Side-chain substitutions in a minibinder against a Nostoc calcium-binding protein

The target is a calcium-binding protein from the cyanobacterium Nostoc, or possibly one domain of it. Its binding site consists mainly of strands and loops, with hydrophobic side chains set among polar and acidic ones.

Target sequence: MDNLRATSTSAAIGNIEFDGQTSITDSFDVINANSTQTSIFNKNTVTFLNDLNNNIAGFDKSNDVINGQGGNDIINGNSGNDLLRGGSGDDILIGGFGNDTLVGGFGNDILVSGVGADSFLYNTDAAFALTAIGQDAIADFNSSQGDKIVLDKTTFSAITSAVGTGFSNLKEFQVTNLAGTSTAKIVYDPVSGQLFYNQNGCAAGFGSGGLFATLTGAPTLTASDFLLQA

Starting minibinder, 81 residues: MKTYKFEIPMPVDKDDEDGFLLDIFLTEKELKKLLKEKGLSTKPTKKELKEALIEFAKDNPEEVKEGRKNVIEERLKELKK

Co-folded model of the target and the binder:
């Protein structure tokens, strides 16, 4: 309300005034219900949120890229092939319909891929650190829809298997409810749905790794449900 | 705290598949910070503000596909003419 005149509320934000504009809706929109979408851009968006706790939805039938940045965000891609990044904080990412990519980022995220062949991407551009990735919940992994857990080898640097689907080094993935005794690099507990990264090989425990995701409902998981990238 | 949406059409051609809508969410405080970082006053021109917001998007390239990066760079080149 301060610094917004009744006739100029759409041309100013606080004490910031936009020279040569009669309103901020001249190619600039005020958030929430006042957003406008032109027919030129109903196919694609790129959205940068801020460090507040945001709740936002992409457009239907639009391939949206949404970066939550900081804060505890709720991001719904709706329909389209979306790329959703939670950023830092504890986020909720909802892919919706289409082939979506969900990057929880830092913090403890809830990832709901929805319908379609979706990717749960784990990449921090650095070596694995549990304090960075946190422990995510993957709510609806469905291999019959083509969903993949995508592991970036820069982050999961102990993995030696080649880029591509599955693990070319067959010893690197194991399904067992005795995860702490496994020598595999990626370990899935089929009772709990817990997914672990193991950096220490033959030693007990996980070294600098640990639990990074829980798949709700403990679905059957095989090596072909993973995609390794560089 | 109020969030403002800055919506910037990024067309090369309206039928171009690389065209997109750029949305940037800022509070007043964040907007002031961006203006200061770009050496702008609290009364920027429309062109100056558009350029600053597009440069912010360029500085965050991992959110932008290869084709969209090219559109952003081309738009900035046009605005600086």
């Amino acid at each position: 309300m301060d610094n917004l005149r009744a006739t100029s509320t759409s041309a100013a934000i606080g004490n910031i005034e936009f020279d040569g504009q009669t309103s901020i809706t001249d190619s600039f929109d005020v958030i929430n219900a006042n957003s406008t979408q032109t027919s030129i851009f109903n196919k694609n968006t790129v959205t940068f949120l801020n460090d507040l706790n945001n709740n936002i939805a992409g457009f239907d039938k639009s391939n949206d890229v949404i970066n939550g940045q900081g804060g505890n965000d709720i991001i719904n891609g709706n329909s389209g092939n979306d790329l959703l990044r939670g950023g830092s904080g504890d986020d909720i990412l909802i892919g919706g319909f289409g082939n979506d990519t969900l990057v929880g980022g830092f913090g403890n995220d809830i990832l709901v891929s929805g319908v379609g062949a979706d990717s749960f991407l784990y990449n921090t551009d650095a070596a694995f650190a549990l304090t960075a990735i946190g422990q995510d919940a993957i709510a609806d992994f469905n291999s019959s829809q083509g969903d993949k857990i995508v592991l970036d080898k820069t982050t999961f640097s102990a993995i030696t298997s080649a880029v591509g689907t599955g693990f070319s080094n067959l010893k690197e993935f194991q399904v067992t409810n005795l995860a702490g005794t496994s020598t595999a690099k990626i370990v899935y507990d089929p009772v709990s749905g817990q997914l672990f990264y193991n950096q220490n090989g033959c030693a007990a425990g996980f070294g600098s790794g640990g639990l990074f995701a829980t798949l709700t409902g403990a679905p059957t998981l095989t090596a072909s449900d993973f995609l390794l990238q560089a | 705290m109020k969030t403002y949406k800055f919506e910037i059409p990024m067309p090369v051609d309206k039928d171009d598949e690389d065209g997109f809508l750029l949305d940037i969410f800022l509070t007043e405080k964040e907007l002031k910070k961006l203006l200061k970082e770009k050496g702008l006053s609290t009364k920027p021109t429309k062109k100056e503000l558009k350029e600053a917001l597009i440069e912010f998007a360029k500085d965050n390239p991992e959110e932008v596909k290869e084709g969209r990066k090219n559109v952003i760079e081309e738009r900035l080149k046009e605005l600086k003419k």

All structures and binding effects described here are computed predictions rather than measurements.

In the starting model, the binder's second strand forms backbone hydrogen bonds with target N44, V46 and F48, while its first strand lies against target I13, F28, I31 and F41. The first helix meets the target loop around I16, the second reaches target F28 and F48, and the third approaches target V65 and N67. Each trial modifies the best design so far, called the template, and is compared with it. Substitutions always refer to the binder.

1. Swapped into the template, E7H+E28M severely impairs predicted binding. Binder E7, on the first strand, sits near the like-charged target D29. Binder E28, on the first helix, rests on target I13 and hydrogen-bonds to the backbone of target N15. Histidine might ease the repulsion, while methionine would give up the carboxylate's hydrogen bond, but the variant cannot be placed reliably on the target and the two effects cannot be separated. The starting design remains the template.

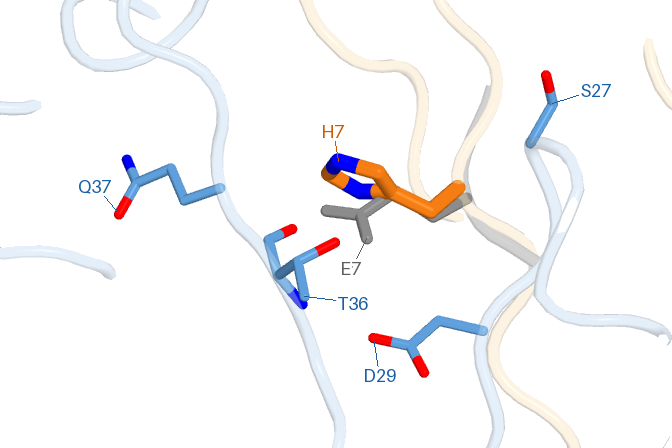
E7H laid onto the template's pose near target S27, D29, T36 and Q37, with the old side chain gray, the new one orange and target residues blue. Here and below, any dashes link polar atoms that lie close in one sampled model; a bond that most other predictions lack is treated as absent in the text.

2. L22M is predicted to render the binder far less sticky toward the target. Binder L22 lies in the middle of the second strand, against target V46 and F48. Methionine is also hydrophobic, but it is unbranched and more flexible, so this spot may depend on leucine's shape. No dependable model of the new complex is available to confirm that, and leucine stays.

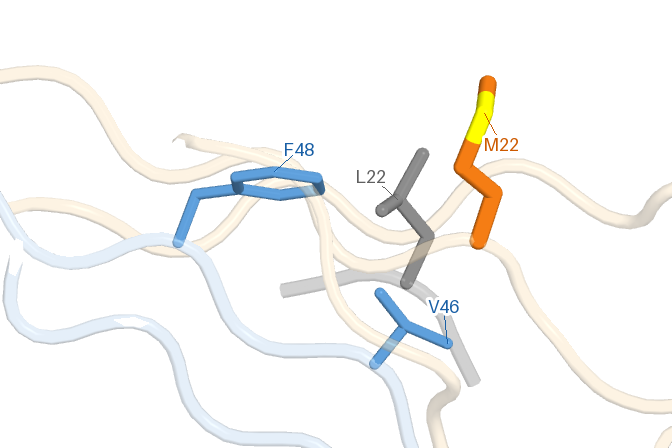
L22M laid onto the template's pose, beside target V46 and F48.

3. For E55D, the prediction is a neutral change. Neither glutamate nor the shorter aspartate makes a lasting contact with the target from this second-helix position. Keeping the charge while trimming an uninvolved side chain plausibly matters little, and the template is unchanged.

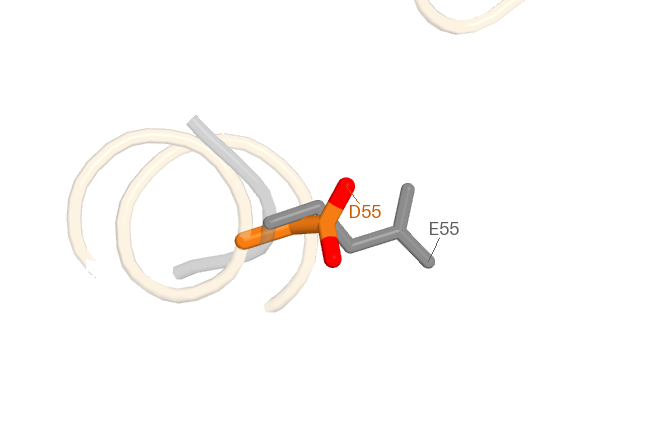
E55D, with no target residue near enough to be drawn.

4. Relative to the template, P11K+E37A yields a much poorer predicted binder. Binder P11, on the first strand, leans on target F41, whereas E37, on the first helix, has no regular partner on the target. Exchanging a compact nonpolar ring for a flexible, charged chain beside a phenylalanine is one possible cause. However, the variant's placement is uncertain and neither substitution is tested alone. Both are discarded.

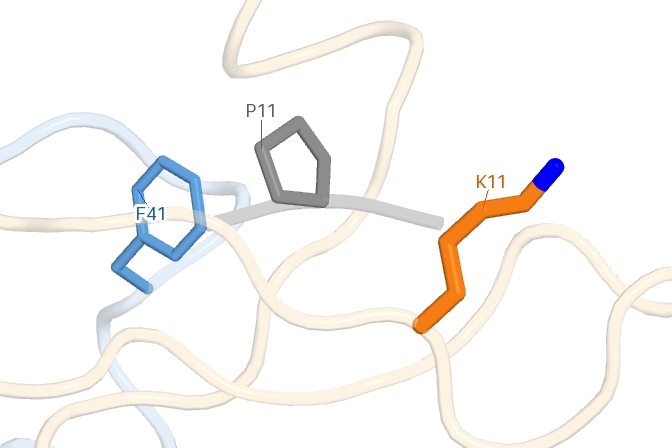
P11K laid onto the template's pose, beside target F41.

5. Predicted binding after L22K is far worse than that of the template. Lysine brings a charge to the strand position where leucine meets target V46 and F48, and no trustworthy bound arrangement emerges. Burying that charge would be costly, but uncharged methionine also fares badly here, so the loss of leucine's close fit is the more general inference. L22 is retained.

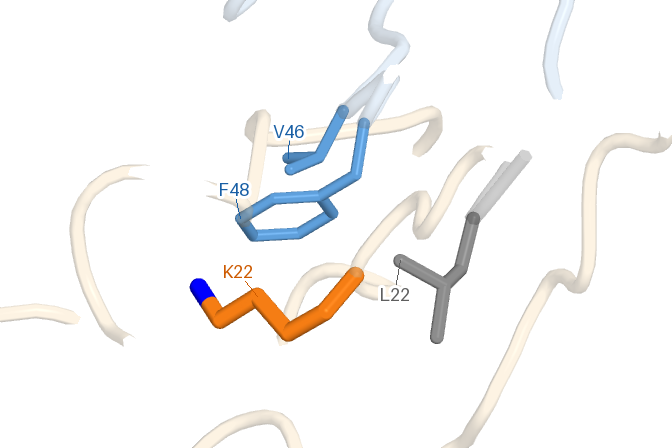
L22K laid onto the template's pose, beside target V46 and F48.

6. Introduced into the template, G19A+E28F sharply weakens modelled binding. Binder G19 begins the second strand and hydrogen-bonds through its backbone to target N44, in a geometry that alanine might restrict. A phenylalanine side chain at binder position 28 cannot reproduce glutamate's bond to target N15. Both explanations remain tentative, since the substitutions come together and the complex is too uncertain to inspect. Neither is kept.

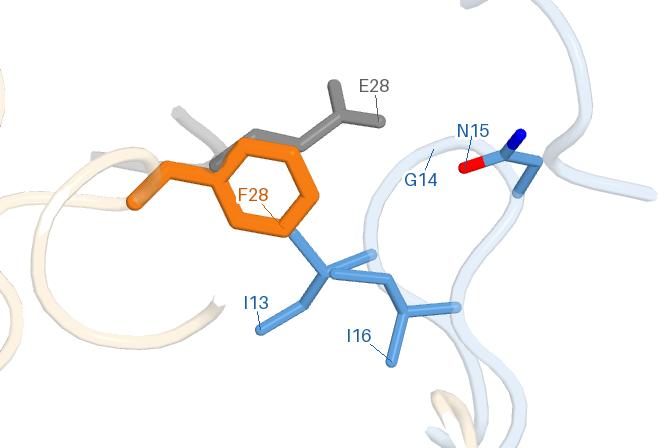
E28F laid onto the template's pose, near target I13, G14, N15 and I16.

7. D23N+R68W is expected to render the binder far stickier toward the target. On the second strand, N23 preserves the backbone bonds to target V46 and F48 and adds a hydrogen bond to target T47, perhaps because an amide can donate as well as accept. On the third helix, W68 lies against target N44 and V46 as arginine does, but without the hydrogen bond to N44. The binder shifts, extending its strand pairing from F25 to target N50 and bringing its T27 and E30 against target N50 and D51, while its T3 and E28 lose hydrogen bonds. The credit belongs to the pair, which enters the template.

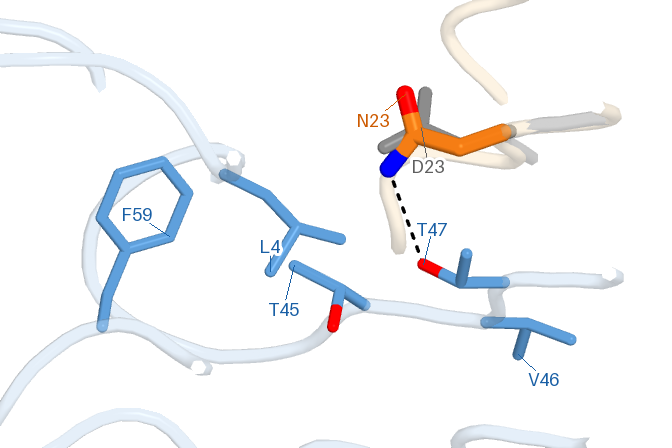
D23N with target T45, V46 and T47 among the surrounding residues.

8. For E62Q, the computed outcome is a large setback. Binder E62, on the third helix, touches target R85 and lies near the like-charged target D125. Glutamine keeps the R85 contact and removes the apparent repulsion, yet the binder moves and its P44 parts from target F18. Lost attraction to R85 may contribute, although the contacts do not explain so large a decline. E62 stays.

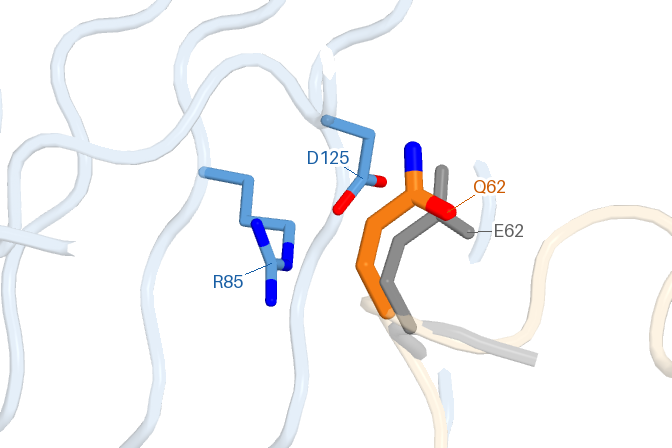
E62Q with target R85 and D125.

9. Compared with the template, E62Y+E63F makes a poorer predicted binder. Binder Y62 still touches target R85 and adds a backbone hydrogen bond to it. The neighboring E63 has a salt bridge with target R85, a hydrogen bond to target N67, and contacts with target F48 and V65. In the shifted complex, phenylalanine trades all of these for contact with target V46. Losing that polar network is a plausible cause, though Y62 may share the blame. The pair is dropped.

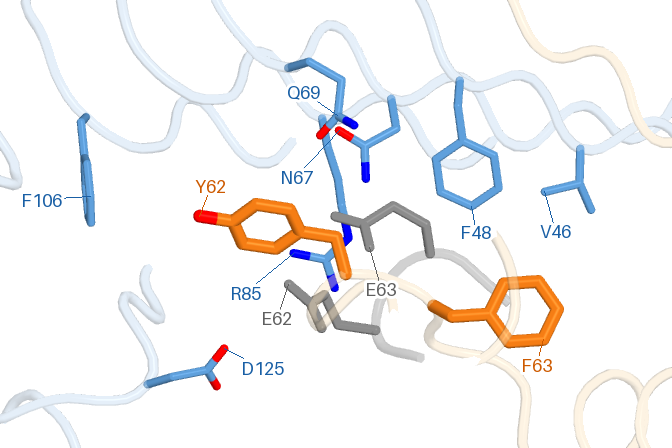
E62Y+E63F near target V46, F48, N67, R85 and D125.

10. Modelled binding after E62K is worse than that of the template. Lysine turns the repulsion with target D125 into a salt bridge, and its backbone hydrogen-bonds to target R85. However, the binder repositions, gaining contact with target I13 but losing the backbone pairing of its F25 with target N50, along with nearby packing by its T27 and E30. An attractive local charge pair may thus be outweighed elsewhere. Glutamate, favored over all three replacements, is retained.

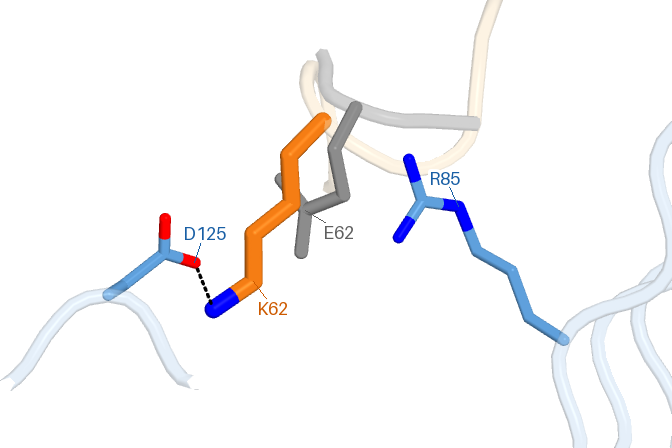
E62K with target R85 and D125.

11. Placed in the template, F25V greatly impairs predicted binding. On the second strand, the phenylalanine spans target T47, L49 and I56. Valine keeps the backbone pairing with target F48 but reaches only L49 of that patch, and the binder shifts. Although valine generally suits strands, it appears too small for this surface. F25 stays.

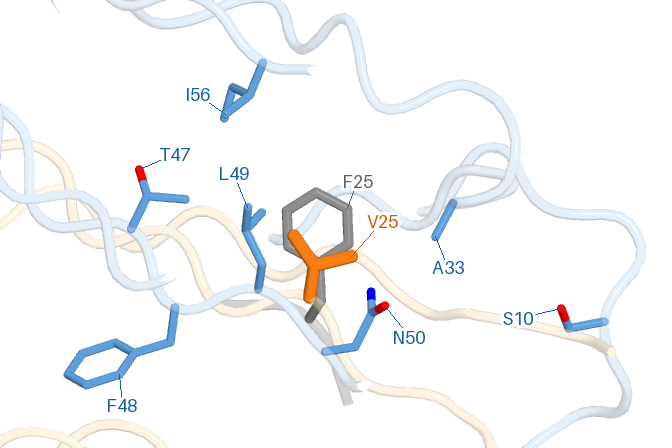
F25V near target T47, F48, L49, N50 and I56.

12. L21F is predicted to leave the binder less sticky toward the target. Both residues touch target F41 from the second strand and pair through the backbone with target N44 and V46, so the contacts do not explain the loss. The binder does move, possibly to accommodate the larger ring. Leucine is kept.

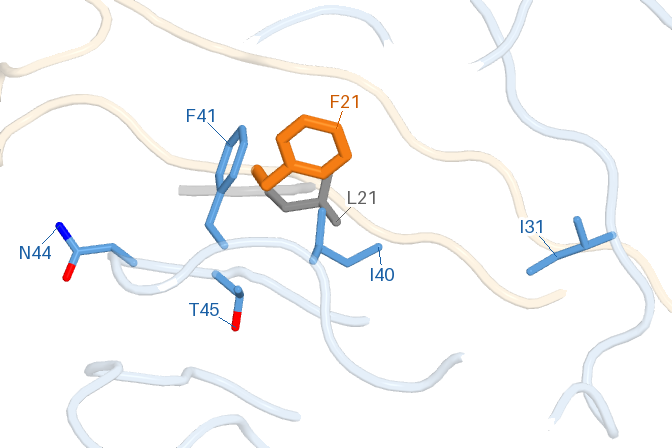
L21F near target I31, I40, F41, N44 and T45.

13. For E66Q, the prediction is an improvement. Glutamate at this third-helix position has no persistent target contact, whereas glutamine settles against target V65 and L83. A neutral amide is probably easier than a carboxylate to hold beside these nonpolar groups. As the binder adjusts, its L31, N70 and V71 gain contacts with target I13, N63 and N44, respectively. Binder G19 loses its bond to target N44, and binder W68 leaves target N44 and V46. E66Q joins D23N+R68W in the template.

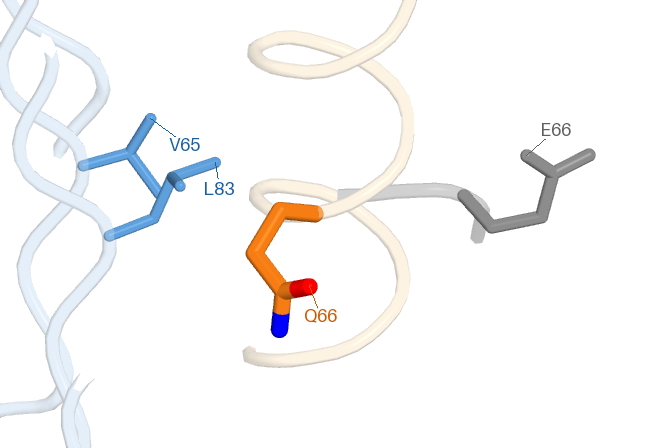
E66Q beside target V65 and L83, with the old binder laid onto the new pose.

14. Relative to the new template, L26I+Q66D makes a far poorer binder in the computation. At second-strand position 26, leucine and isoleucine alike only graze target N50. Aspartate at binder position 66 gives up the contacts with target V65 and L83, and in the altered complex binder E63 and N70 slip away from target V65 and N63. This fits a penalty for an acid at position 66, although an effect of L26I cannot be excluded. Neither is adopted.

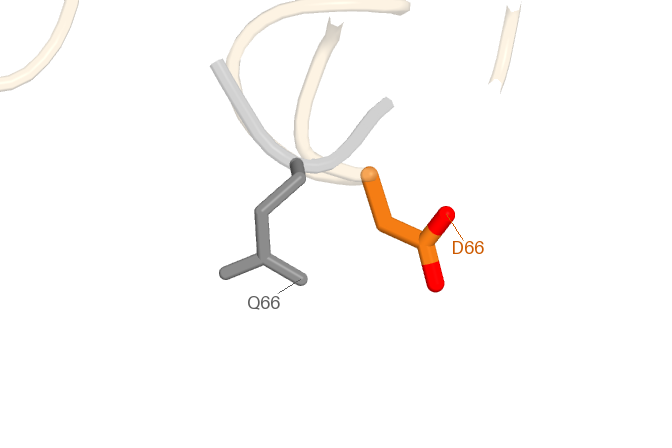
Q66D with the old binder laid onto the new pose and no target residue near enough to be drawn.

15. Expected binding after F56Y+Q66E is far worse than that of the template. On the second helix, tyrosine preserves phenylalanine's contact with target F48 and adds a hydrogen bond to target Q69. Restoring glutamate at binder position 66 again forfeits target V65 and L83, and the binder shifts. Trial 13 suggests that this reversal accounts for some of the decline, while the effect of tyrosine alone remains unknown. The template stands.

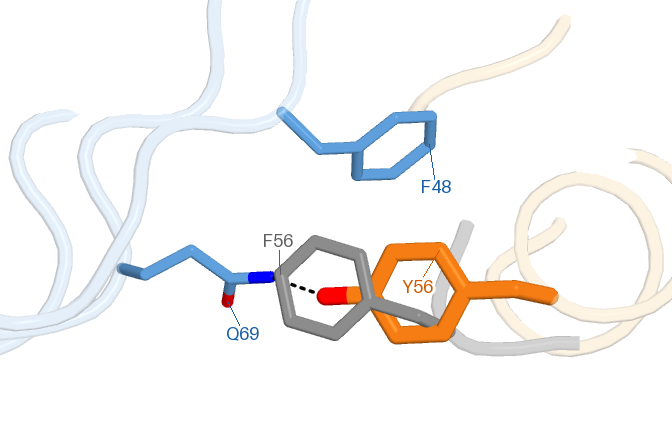
F56Y beside target F48 and Q69.

16. Swapped into the template, F6Q+F25Y weakens predicted binding. Binder F6, on the first strand, contacts target I13, F28 and V30, of which glutamine retains only F28. Binder Y25 keeps target T47 and L49 and also touches target N50 and I56, but its backbone pairing with N50 is lost as the binder moves. Reduced hydrophobic cover, shorter strand pairing or both could be responsible. The pair is set aside.

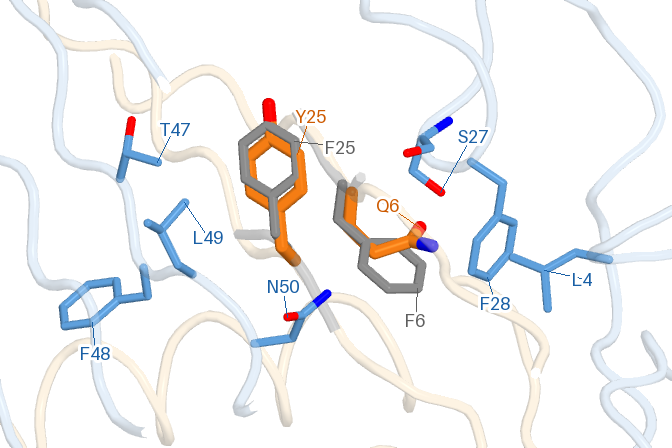
F6Q+F25Y near target F28, T47, F48, L49 and N50.

17. L35K leaves the binder about as sticky toward the target as before, according to the prediction. Leucine on the first helix touches target I16, while lysine finds no stable partner. The binder resettles, giving up its Y4 and L31 contacts with target I13 and bringing its Y4 and P9 against target G14 and F41. The leucine contact seems either dispensable or offset by these adjustments. With no clear gain, L35 stays.

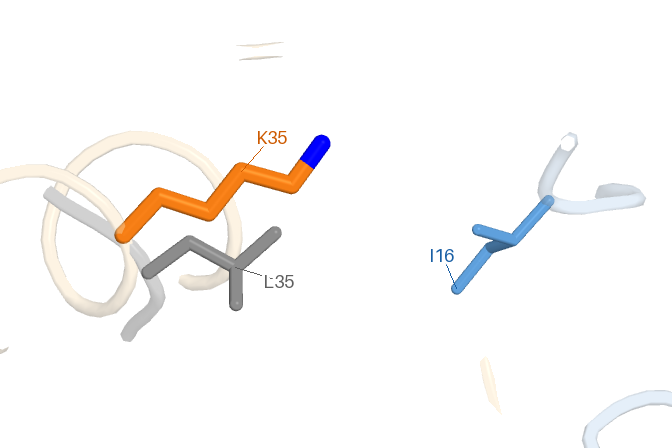
L35K beside target I16.

18. For F25M+L53Q, the modelled result is a setback. Like valine, methionine at binder position 25 holds on to target L49 but loses target T47. On the second helix, L53 only brushes target F28, and glutamine makes no consistent contact. The binder also shifts, separating its L31 from target I13. The result fits a preference for a ring at position 25, although a polar residue at 53 might also disturb the binder's own packing. Neither is carried forward.

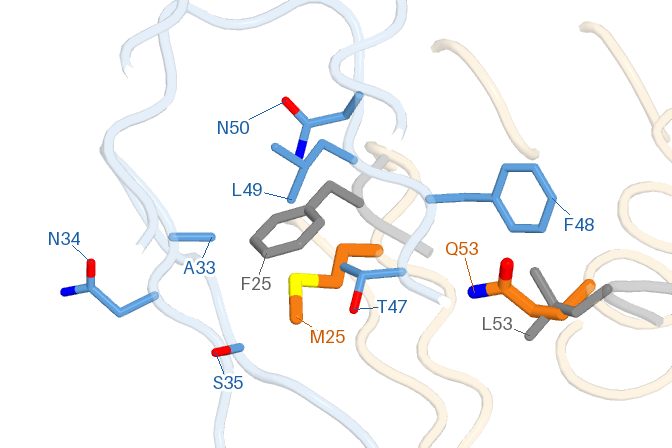
F25M+L53Q near target T47, F48, L49 and N50, with the old binder laid onto the new pose.

The best design overall is the template from trial 13, carrying D23N+E66Q+R68W. It is predicted to bind far better than the starting design, and its interface is modelled with confidence.

Final sequence: MKTYKFEIPMPVDKDDEDGFLLNIFLTEKELKKLLKEKGLSTKPTKKELKEALIEFAKDNPEEVKQGWKNVIEERLKELKK

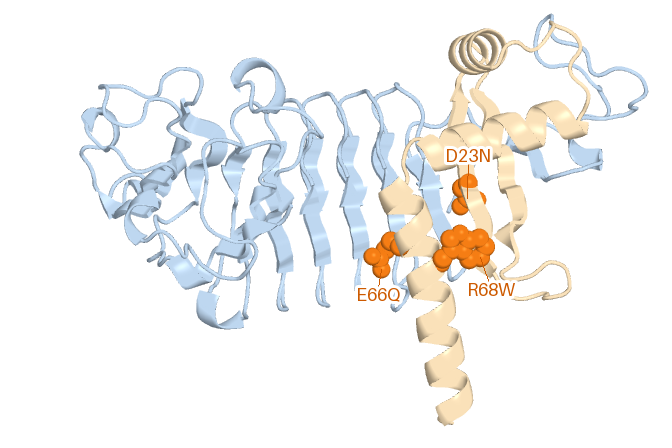
The whole final complex, with the target pale blue, the binder pale orange and the side chains from D23N+E66Q+R68W as orange spheres.

The predictions favor a binder whose second strand pairs with the target backbone from N44 to N50 and carries closely fitting hydrophobic side chains: leucine at 21, leucine at 22 against target V46 and F48, and phenylalanine at 25 over target T47 and L49. Binder N23 adds a hydrogen bond to target T47, though its benefit is seen only together with W68, which has no steady target contact in the final model. On the first strand, binder F6 covers target I13, F28 and V30.

On the binder's third helix, the preferred charge depends on position. The models favor neutral glutamine at 66 against target V65 and L83, but glutamate at 62 near target R85, and probably also at 63, where it links target R85 and N67. They disfavor an acid at 66, methionine or lysine at 22, phenylalanine at 21, a small side chain at 25, and replacing E62 merely because target D125 lies nearby.